The target is an Lrp/AsnC ligand binding domain-containing protein from a Chloroflexota bacterium.

Target sequence: MQGAVVFVQMRGAADLAALHKNLHGVANVKEVYMLAGPTDVLCHVEAADMDSVVNAVMAIRRVEGVASTDTRFILSVH

Starting minibinder sequence: SPEDEDTELLANLLKRILADVEARAAARGREVDEVEINVKDRPDRFRVPVAIYFEDAPEPEPRDIEVQKPN

Predicted complex (target, then binder):
């Protein structure tokens, strides 16, 4: 399994409930956490291969209300 | 599409990073415990700090990679 944690900054006028729902709707997103603090949302992505993880990360970027993302990939070297 | 190009760029970059990690492991005769690949997605570039955790090493090996996105 390959994985990523996506740190999401939302746009200032974003609808929180819609953002949460739409992030959960992205394929291979397992968890979505709305946060208090400097990062607005944390998404956990898990998939069988790296291409699927990358696709999920890029799909998160496209969700309405997402201003920017920073991603930590957790990739197996074996 | 520009989004498809960014996706391919990132996927290829990650494959290159993993290949480089394997080469470094082989050169050192050491296994890699973990690779932390942090992608900072910016409008014109990916900035990608990498930390390579080799077995039995007290500190990770850092790398800082930057790749311009196509226009």
């Amino acid at each position: 399994m390959q994985g990523a944690v996506v740190f999401v900054q939302m746009r200032g006028a974003a609808d929180l409930a819609a953002l949460h729902k739409n992030l959960h709707g992205v394929a291979n997103v397992k968890e979505v956490y709305m946060l208090a603090g400097p990062t607005d949302v944390l998404c956990h992505v898990e998939a069988a291969d790296m291409d699927s993880v990358v696709n999920a990360v890029m799909a998160i970027r496209r969700v309405e209300g997402v201003a920017s993302t920073d991603t930590r990939f957790i990739l197996s070297v074996h | 599409s520009p989004e498809d190009e960014d996706t391919e760029l990132l996927a290829n970059l990650l494959k290159r990073i993993l290949a480089d990690v394997e080469a470094r492991a082989a050169a050192r005769g050491r296994e890699v415990d973990e690779v932390e690949i942090n992608v900072k997605d910016r409008p014109d570039r990916f900035r990608v700090p990498v930390a390579i955790y080799f077995e039995d090493a007290p500190e990770p090996e850092p790398r800082d990679i930057e790749v311009q996105k196509p226009n």

All structures here are models, and every effect on binding is an estimate that no experiment has tested.

What happens with E36L, given that Glu36, on the binder's first strand, lies against the target's Arg72 and forms a salt bridge with it? Predicted binding is reduced. Leucine finds no lasting contact with the target, so the lost charge pair is the likely cost. The starting design remains the baseline.

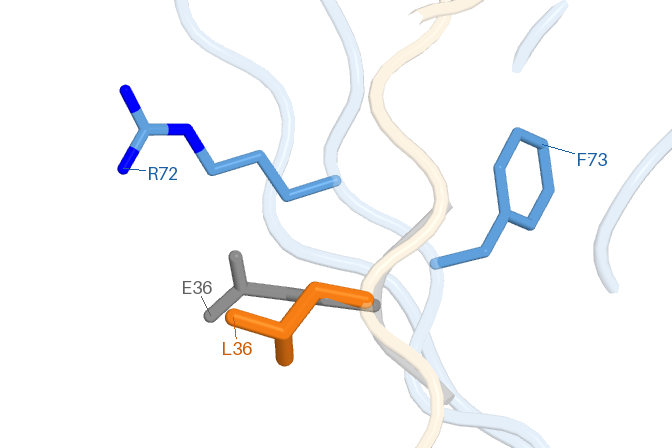
E36L near target Arg72 and Phe73, with the old side chain gray, the new one orange and target residues blue. Throughout, dashed lines are the polar contacts of just the one model drawn; the text goes by what most predictions agree on, which may be fewer bonds.

How do K15H and I37V fare together? Lys15, on the binder's first helix, touches target Met50 and pairs with Asp51, while the binder's Ile37 shares a backbone hydrogen bond with target Phe73. Predicted affinity increases, and both mutations enter the baseline. His15 stays against Met50 and hydrogen-bonds to Asp51, and Val37 keeps the backbone bond. The binder's Leu18 now reaches Met50 too, and its Val35 pairs backbones with target Leu75. Helix and strand may be settling closer, though neither mutation can be credited alone.

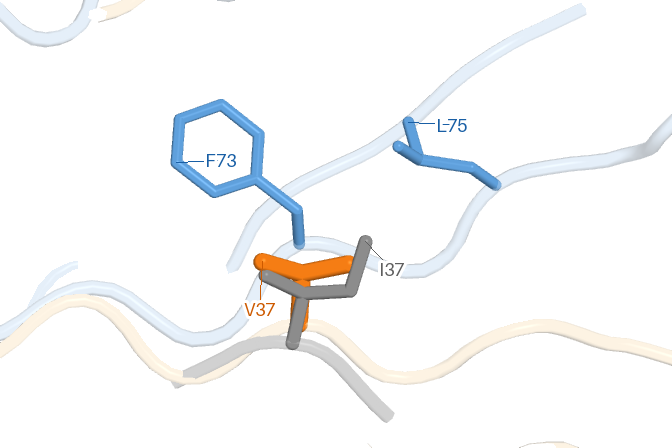
I37V, shown with target Phe73 and Leu75.

The binder's Asn38 hydrogen-bonds from the strand to target Arg72, so what does a negative charge do in N38D? Predicted binding is essentially unchanged, and the baseline stays. Aspartate rests against Arg72 and forms a salt bridge, which may be worth no more than the neutral bond once the cost of shedding water is paid.

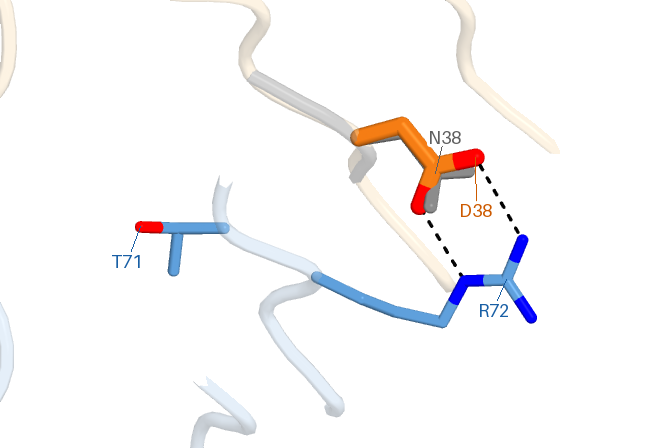
N38D beside target Thr71 and Arg72.

What of V32I, which enlarges a binder loop residue that touches target Val77? This design comes out behind in the prediction. Isoleucine keeps that contact and adds a hydrogen bond, involving backbone, with target His78, so the contacts do not explain the decline.

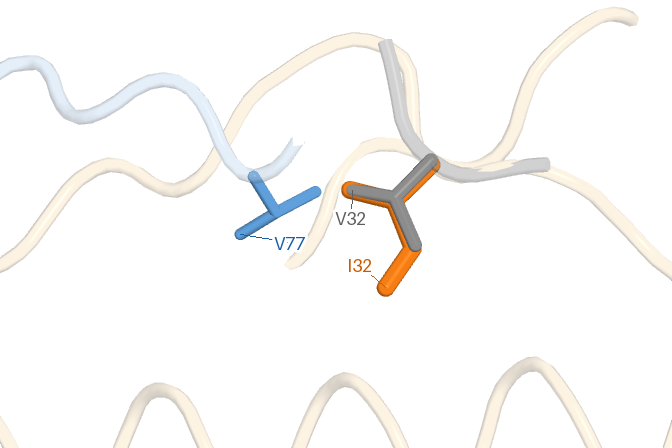
V32I next to target Val77.

Leu14, on the binder's helix, nestles against target Met50 and Phe73. What follows from L14Y? The mutation is predicted to destabilize the complex severely. The model cannot place the binder reliably, so there are no new contacts to interpret. Tyrosine is plausibly too bulky or too polar for this greasy patch.

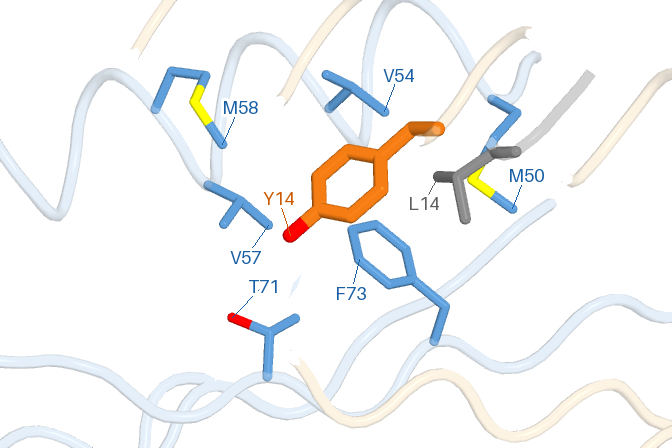
L14Y among target Met50, Val54, Val57, Met58, Thr71 and Phe73.

And A11K, where a small alanine on the binder's helix only grazes target Met50, Asp51 and Val54? Predicted binding is improved, and Lys11 joins the baseline. It lies along Asp51 and Val54 and hydrogen-bonds to target Asn55. Elsewhere, binder Val37 gains contact with target Leu75, while binder Leu10 leaves target Phe73. Lysine seems to span a gap that alanine cannot, offering hydrocarbon for packing and an amine for the polar partner.

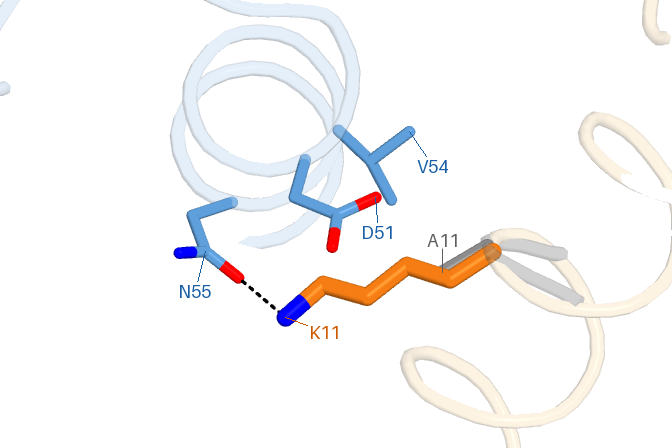
A11K with target Asp51, Val54 and Asn55.

Farther along the helix, binder Leu18 touches the hydrophobic Met50 and Leu75 of the target. Which way does L18K move the prediction? It comes out ahead and is carried forward. Lys18 gives up those contacts for a hydrogen bond to the backbone of target Ser76, and binder Val21 meets target Val77. This position probably lies at the rim of the patch, where a flexible chain can reach the loop's backbone while its charge stays near water.

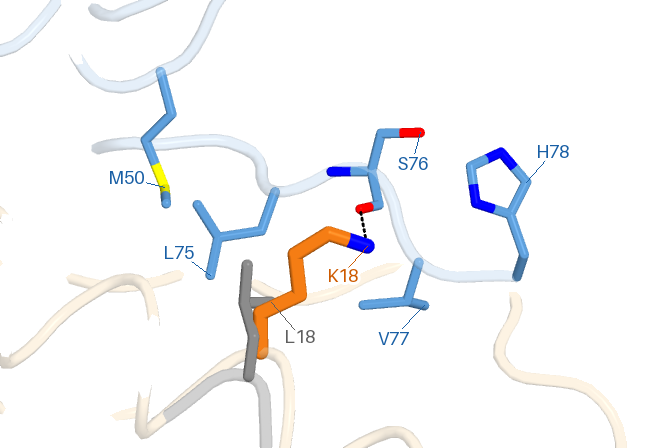
L18K with target Met50 and the loop from Leu75 to His78.

With those lysines in place, how does N38D do, again replacing the asparagine that hydrogen-bonds to target Arg72? Predicted affinity holds about level, so the baseline keeps Asn38. Aspartate now touches Arg72 without a salt bridge, suggesting that the exact form of this contact matters little.

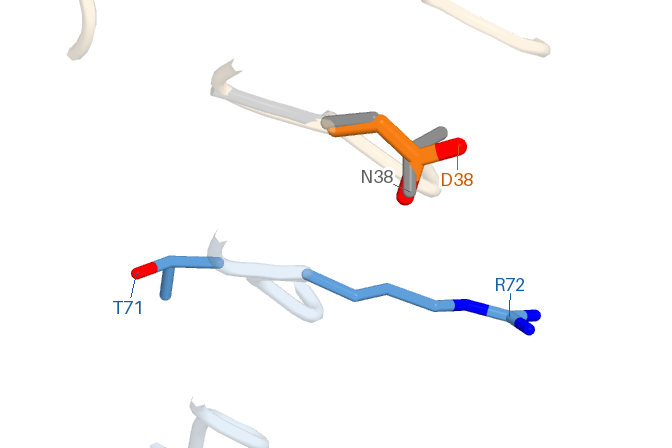
N38D with target Thr71 and Arg72.

Lys69, in a binder loop, sits near the like charge of target Arg61. What would you expect from K69L? Predicted affinity decreases sharply. Leu69 has no consistent target contact, and binder Glu3 and Asp6 let go of target Arg62 and Arg61, respectively. New contacts do appear: binder Leu10 with target Phe73, a backbone bond from binder Asp33 to target Val77, and a salt bridge from binder Lys40 to target Asp70. Removing an apparent repulsion may shift the whole binder, though the contacts do not reveal why.

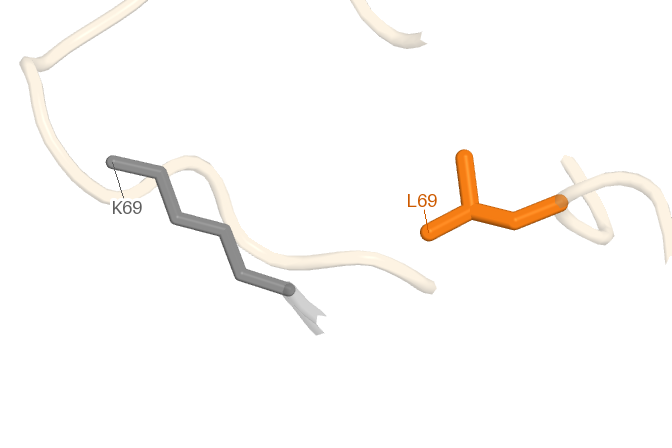
K69L, with the old binder laid onto the new pose and no target residue near enough to draw.

What if E34V and V35I alter the strand together? Binder Glu34 leans on target Ile74, while binder Val35 pairs backbones with target Leu75 and touches both it and Val77. Predicted binding is greatly reduced. Val34 only brushes Ile74 and Leu75, and Ile35 keeps its backbone bond but packs only against Val77. The binder's Asp6, Lys18 and Val21 lose contacts, although its Glu3 and Leu10 gain some. The pair may disturb how the helix sits, but this design cannot divide the blame.

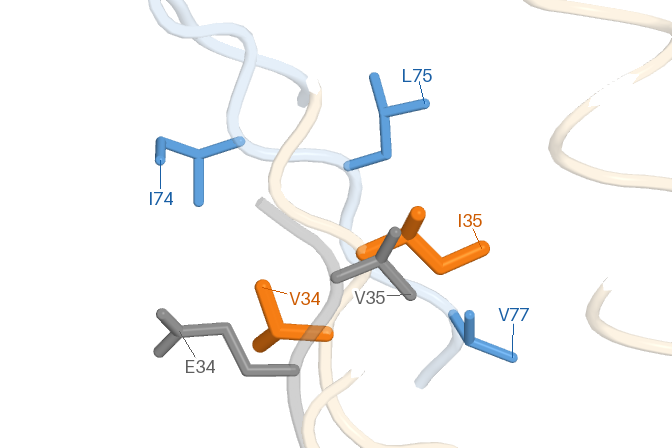
E34V and V35I with target Ile74, Leu75 and Val77.

What, then, does V35I do alone, replacing the valine that touches target Leu75 and Val77? Predicted binding is about the same, and the baseline stands. Ile35 retains the backbone bond and packing with Leu75, but not Val77. Binder Lys18 and Val21 again lose the target's loop, perhaps offset by binder Leu10 returning to target Phe73.

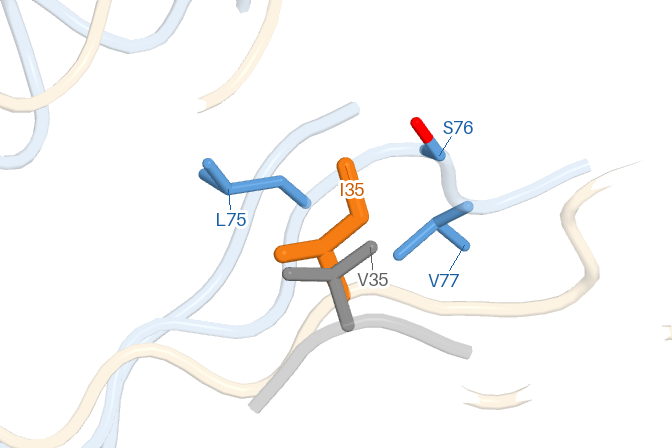
V35I beside target Leu75, Ser76 and Val77.

And E34V alone, replacing the glutamate that rests on target Ile74? This mutation is predicted to destabilize the complex. Valine still touches Ile74, and binder Val32 gains a hydrogen bond to target His78, so the contacts give no clear cause. Glutamate may simply suit a partly exposed site. The loss is smaller than for the pair, hinting that the neighboring branched side chains are harder to accommodate together.

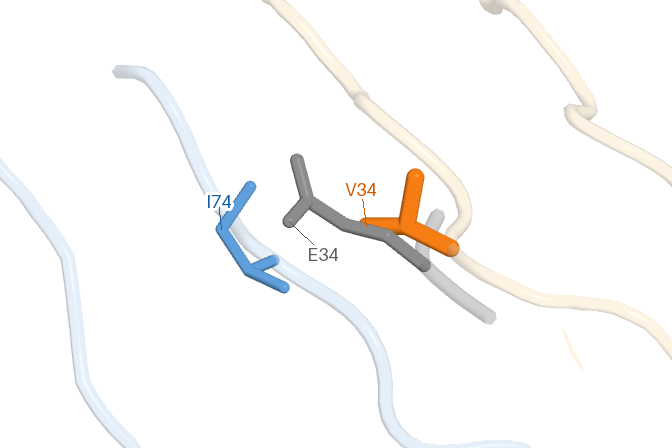
E34V against target Ile74.

How does L14Y behave now that lysines flank it on the helix, with Leu14 still against target Met50 and Phe73? It again comes out far behind in the prediction. This time tyrosine can be placed, touching target Met50 and Leu75 but missing Phe73. Binder His15 loses its packing with Met50, as does binder Asp6 with target Arg61. The ring apparently cannot fit where leucine does.

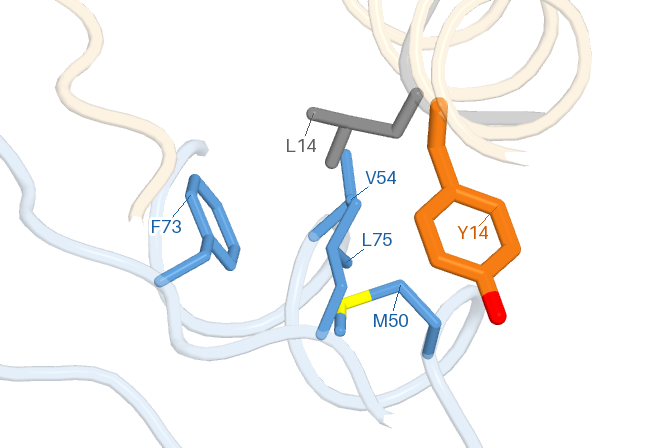
L14Y amid target Met50, Val54, Phe73 and Leu75.

What comes of combining E22K with N38D, when Glu22 on the binder's helix touches target Val77 and binder Asn38 hydrogen-bonds to target Arg72? Predicted affinity scarcely moves, and neither mutation is kept. Lys22 still touches Val77, now joined by binder Lys18, and Asp38 forms a salt bridge with Arg72. Both positions appear tolerant, although opposing effects could be canceling.

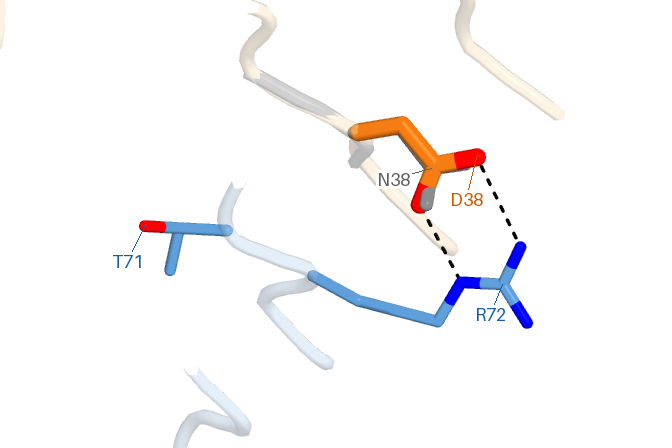
N38D near target Thr71 and Arg72.

What about K11R with D41K? Binder Lys11 contacts target Asp51, Val54 and Asn55, while Asp41, on the binder's strand, forms a salt bridge with target Arg61 and a backbone bond with target Thr69. The pair is predicted to destabilize the complex strongly. Arg11 keeps the Asn55 bond and pairs with Asp51 but leaves Val54. Lys41 loses the salt bridge and backbone bond and sets a positive charge against Arg61, while binder Glu3 and Asp6 lose arginine contacts. Repulsion is a reasonable suspect, but K11R may contribute.

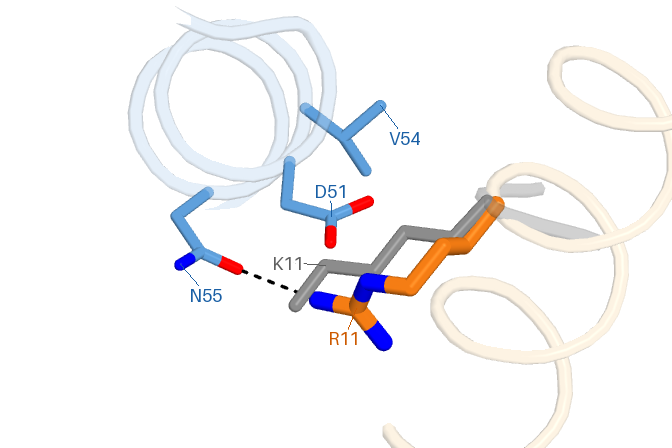
K11R with target Asp51, Val54 and Asn55.

Suppose the binder's Asp41, bonded to target Arg61 and Thr69, becomes neutral instead: what does D41N do? Predicted binding is roughly unchanged, and Asp41 stays in the baseline. Asparagine still touches Arg61, but the salt bridge and backbone bond disappear, and binder Asp6 also releases Arg61. These bonds therefore look dispensable, which cautions against blaming earlier declines on Asp6 alone.

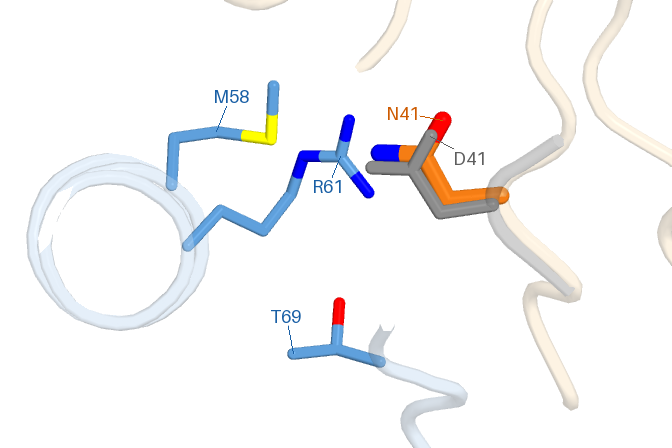
D41N near target Met58, Arg61 and Thr69.

Val39 on the binder's strand pairs backbones with target Thr71 and touches Phe73. What does an extra carbon do in V39I? Predicted affinity decreases. Isoleucine keeps both interactions, and the binder's Lys18, Val37 and Phe46 gain contacts while its Asp6 loses some packing. Crowding near Phe73 is possible, but the contacts do not settle it.

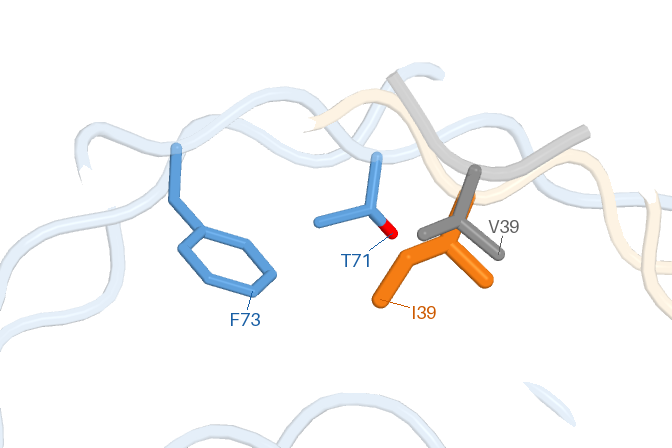
V39I beside target Thr71 and Phe73.

How does V35W fare, replacing the binder valine that pairs backbones with target Leu75 and touches both it and Val77? Predicted binding is reduced by a wide margin. Tryptophan touches both residues and hydrogen-bonds to the Leu75 backbone, but the backbone-to-backbone pairing is gone. Binder Lys18 loses target Ser76, binder Glu34 loses target Ile74, and binder Asp6 loosens from target Arg61. Since isoleucine alone is tolerated, the much larger ring probably pries the strand away.

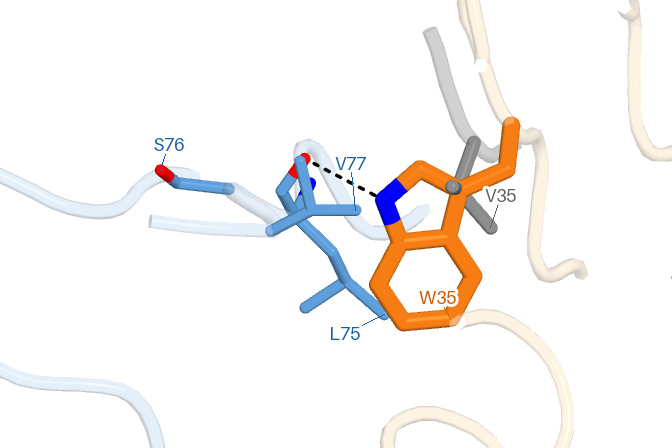
V35W with target Leu75, Ser76 and Val77.

The best design overall carries A11K, K15H, L18K and I37V, and comes out far ahead of the start in the prediction, with a confidently modeled interface.

Its sequence: SPEDEDTELLKNLLHRIKADVEARAAARGREVDEVEVNVKDRPDRFRVPVAIYFEDAPEPEPRDIEVQKPN

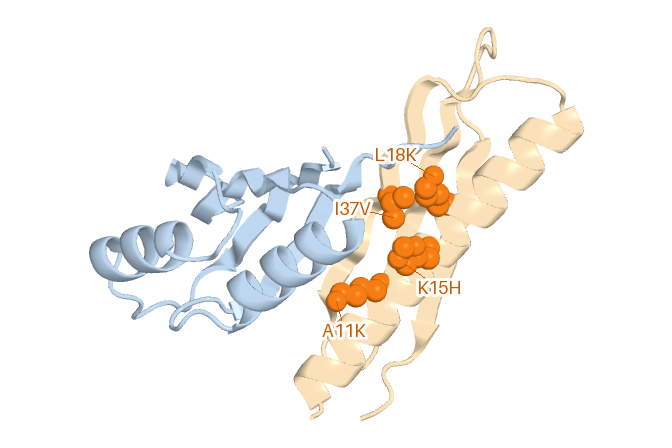
The whole final complex, with the target pale blue, the binder pale orange and side chains that differ from the start as orange spheres.

So what does this target want from a binder? The predictions favor a strand whose positions 35, 37 and 39 pair backbones with target Leu75, Phe73 and Thr71. Valine suits each, with isoleucine tolerated at 35 but not at 39. Alongside runs a helix that sets Leu10 on target Val54 and Leu14 on target Met50 and Phe73. Around this hydrophobic core, the favored binder residues are polar: Lys11, His15 and Lys18 reach target Asn55, Asp51 and the Ser76 backbone, respectively. Glutamate does better than the hydrophobic replacements tried at binder positions 34 and 36, while 38 and 41 accept either asparagine or aspartate.

On the binder, the predictions argue against large aromatic rings at 14 and 35, isoleucine at 32, leucine in place of Lys69 and, less certainly, a positive charge at 41 facing the target's Arg61.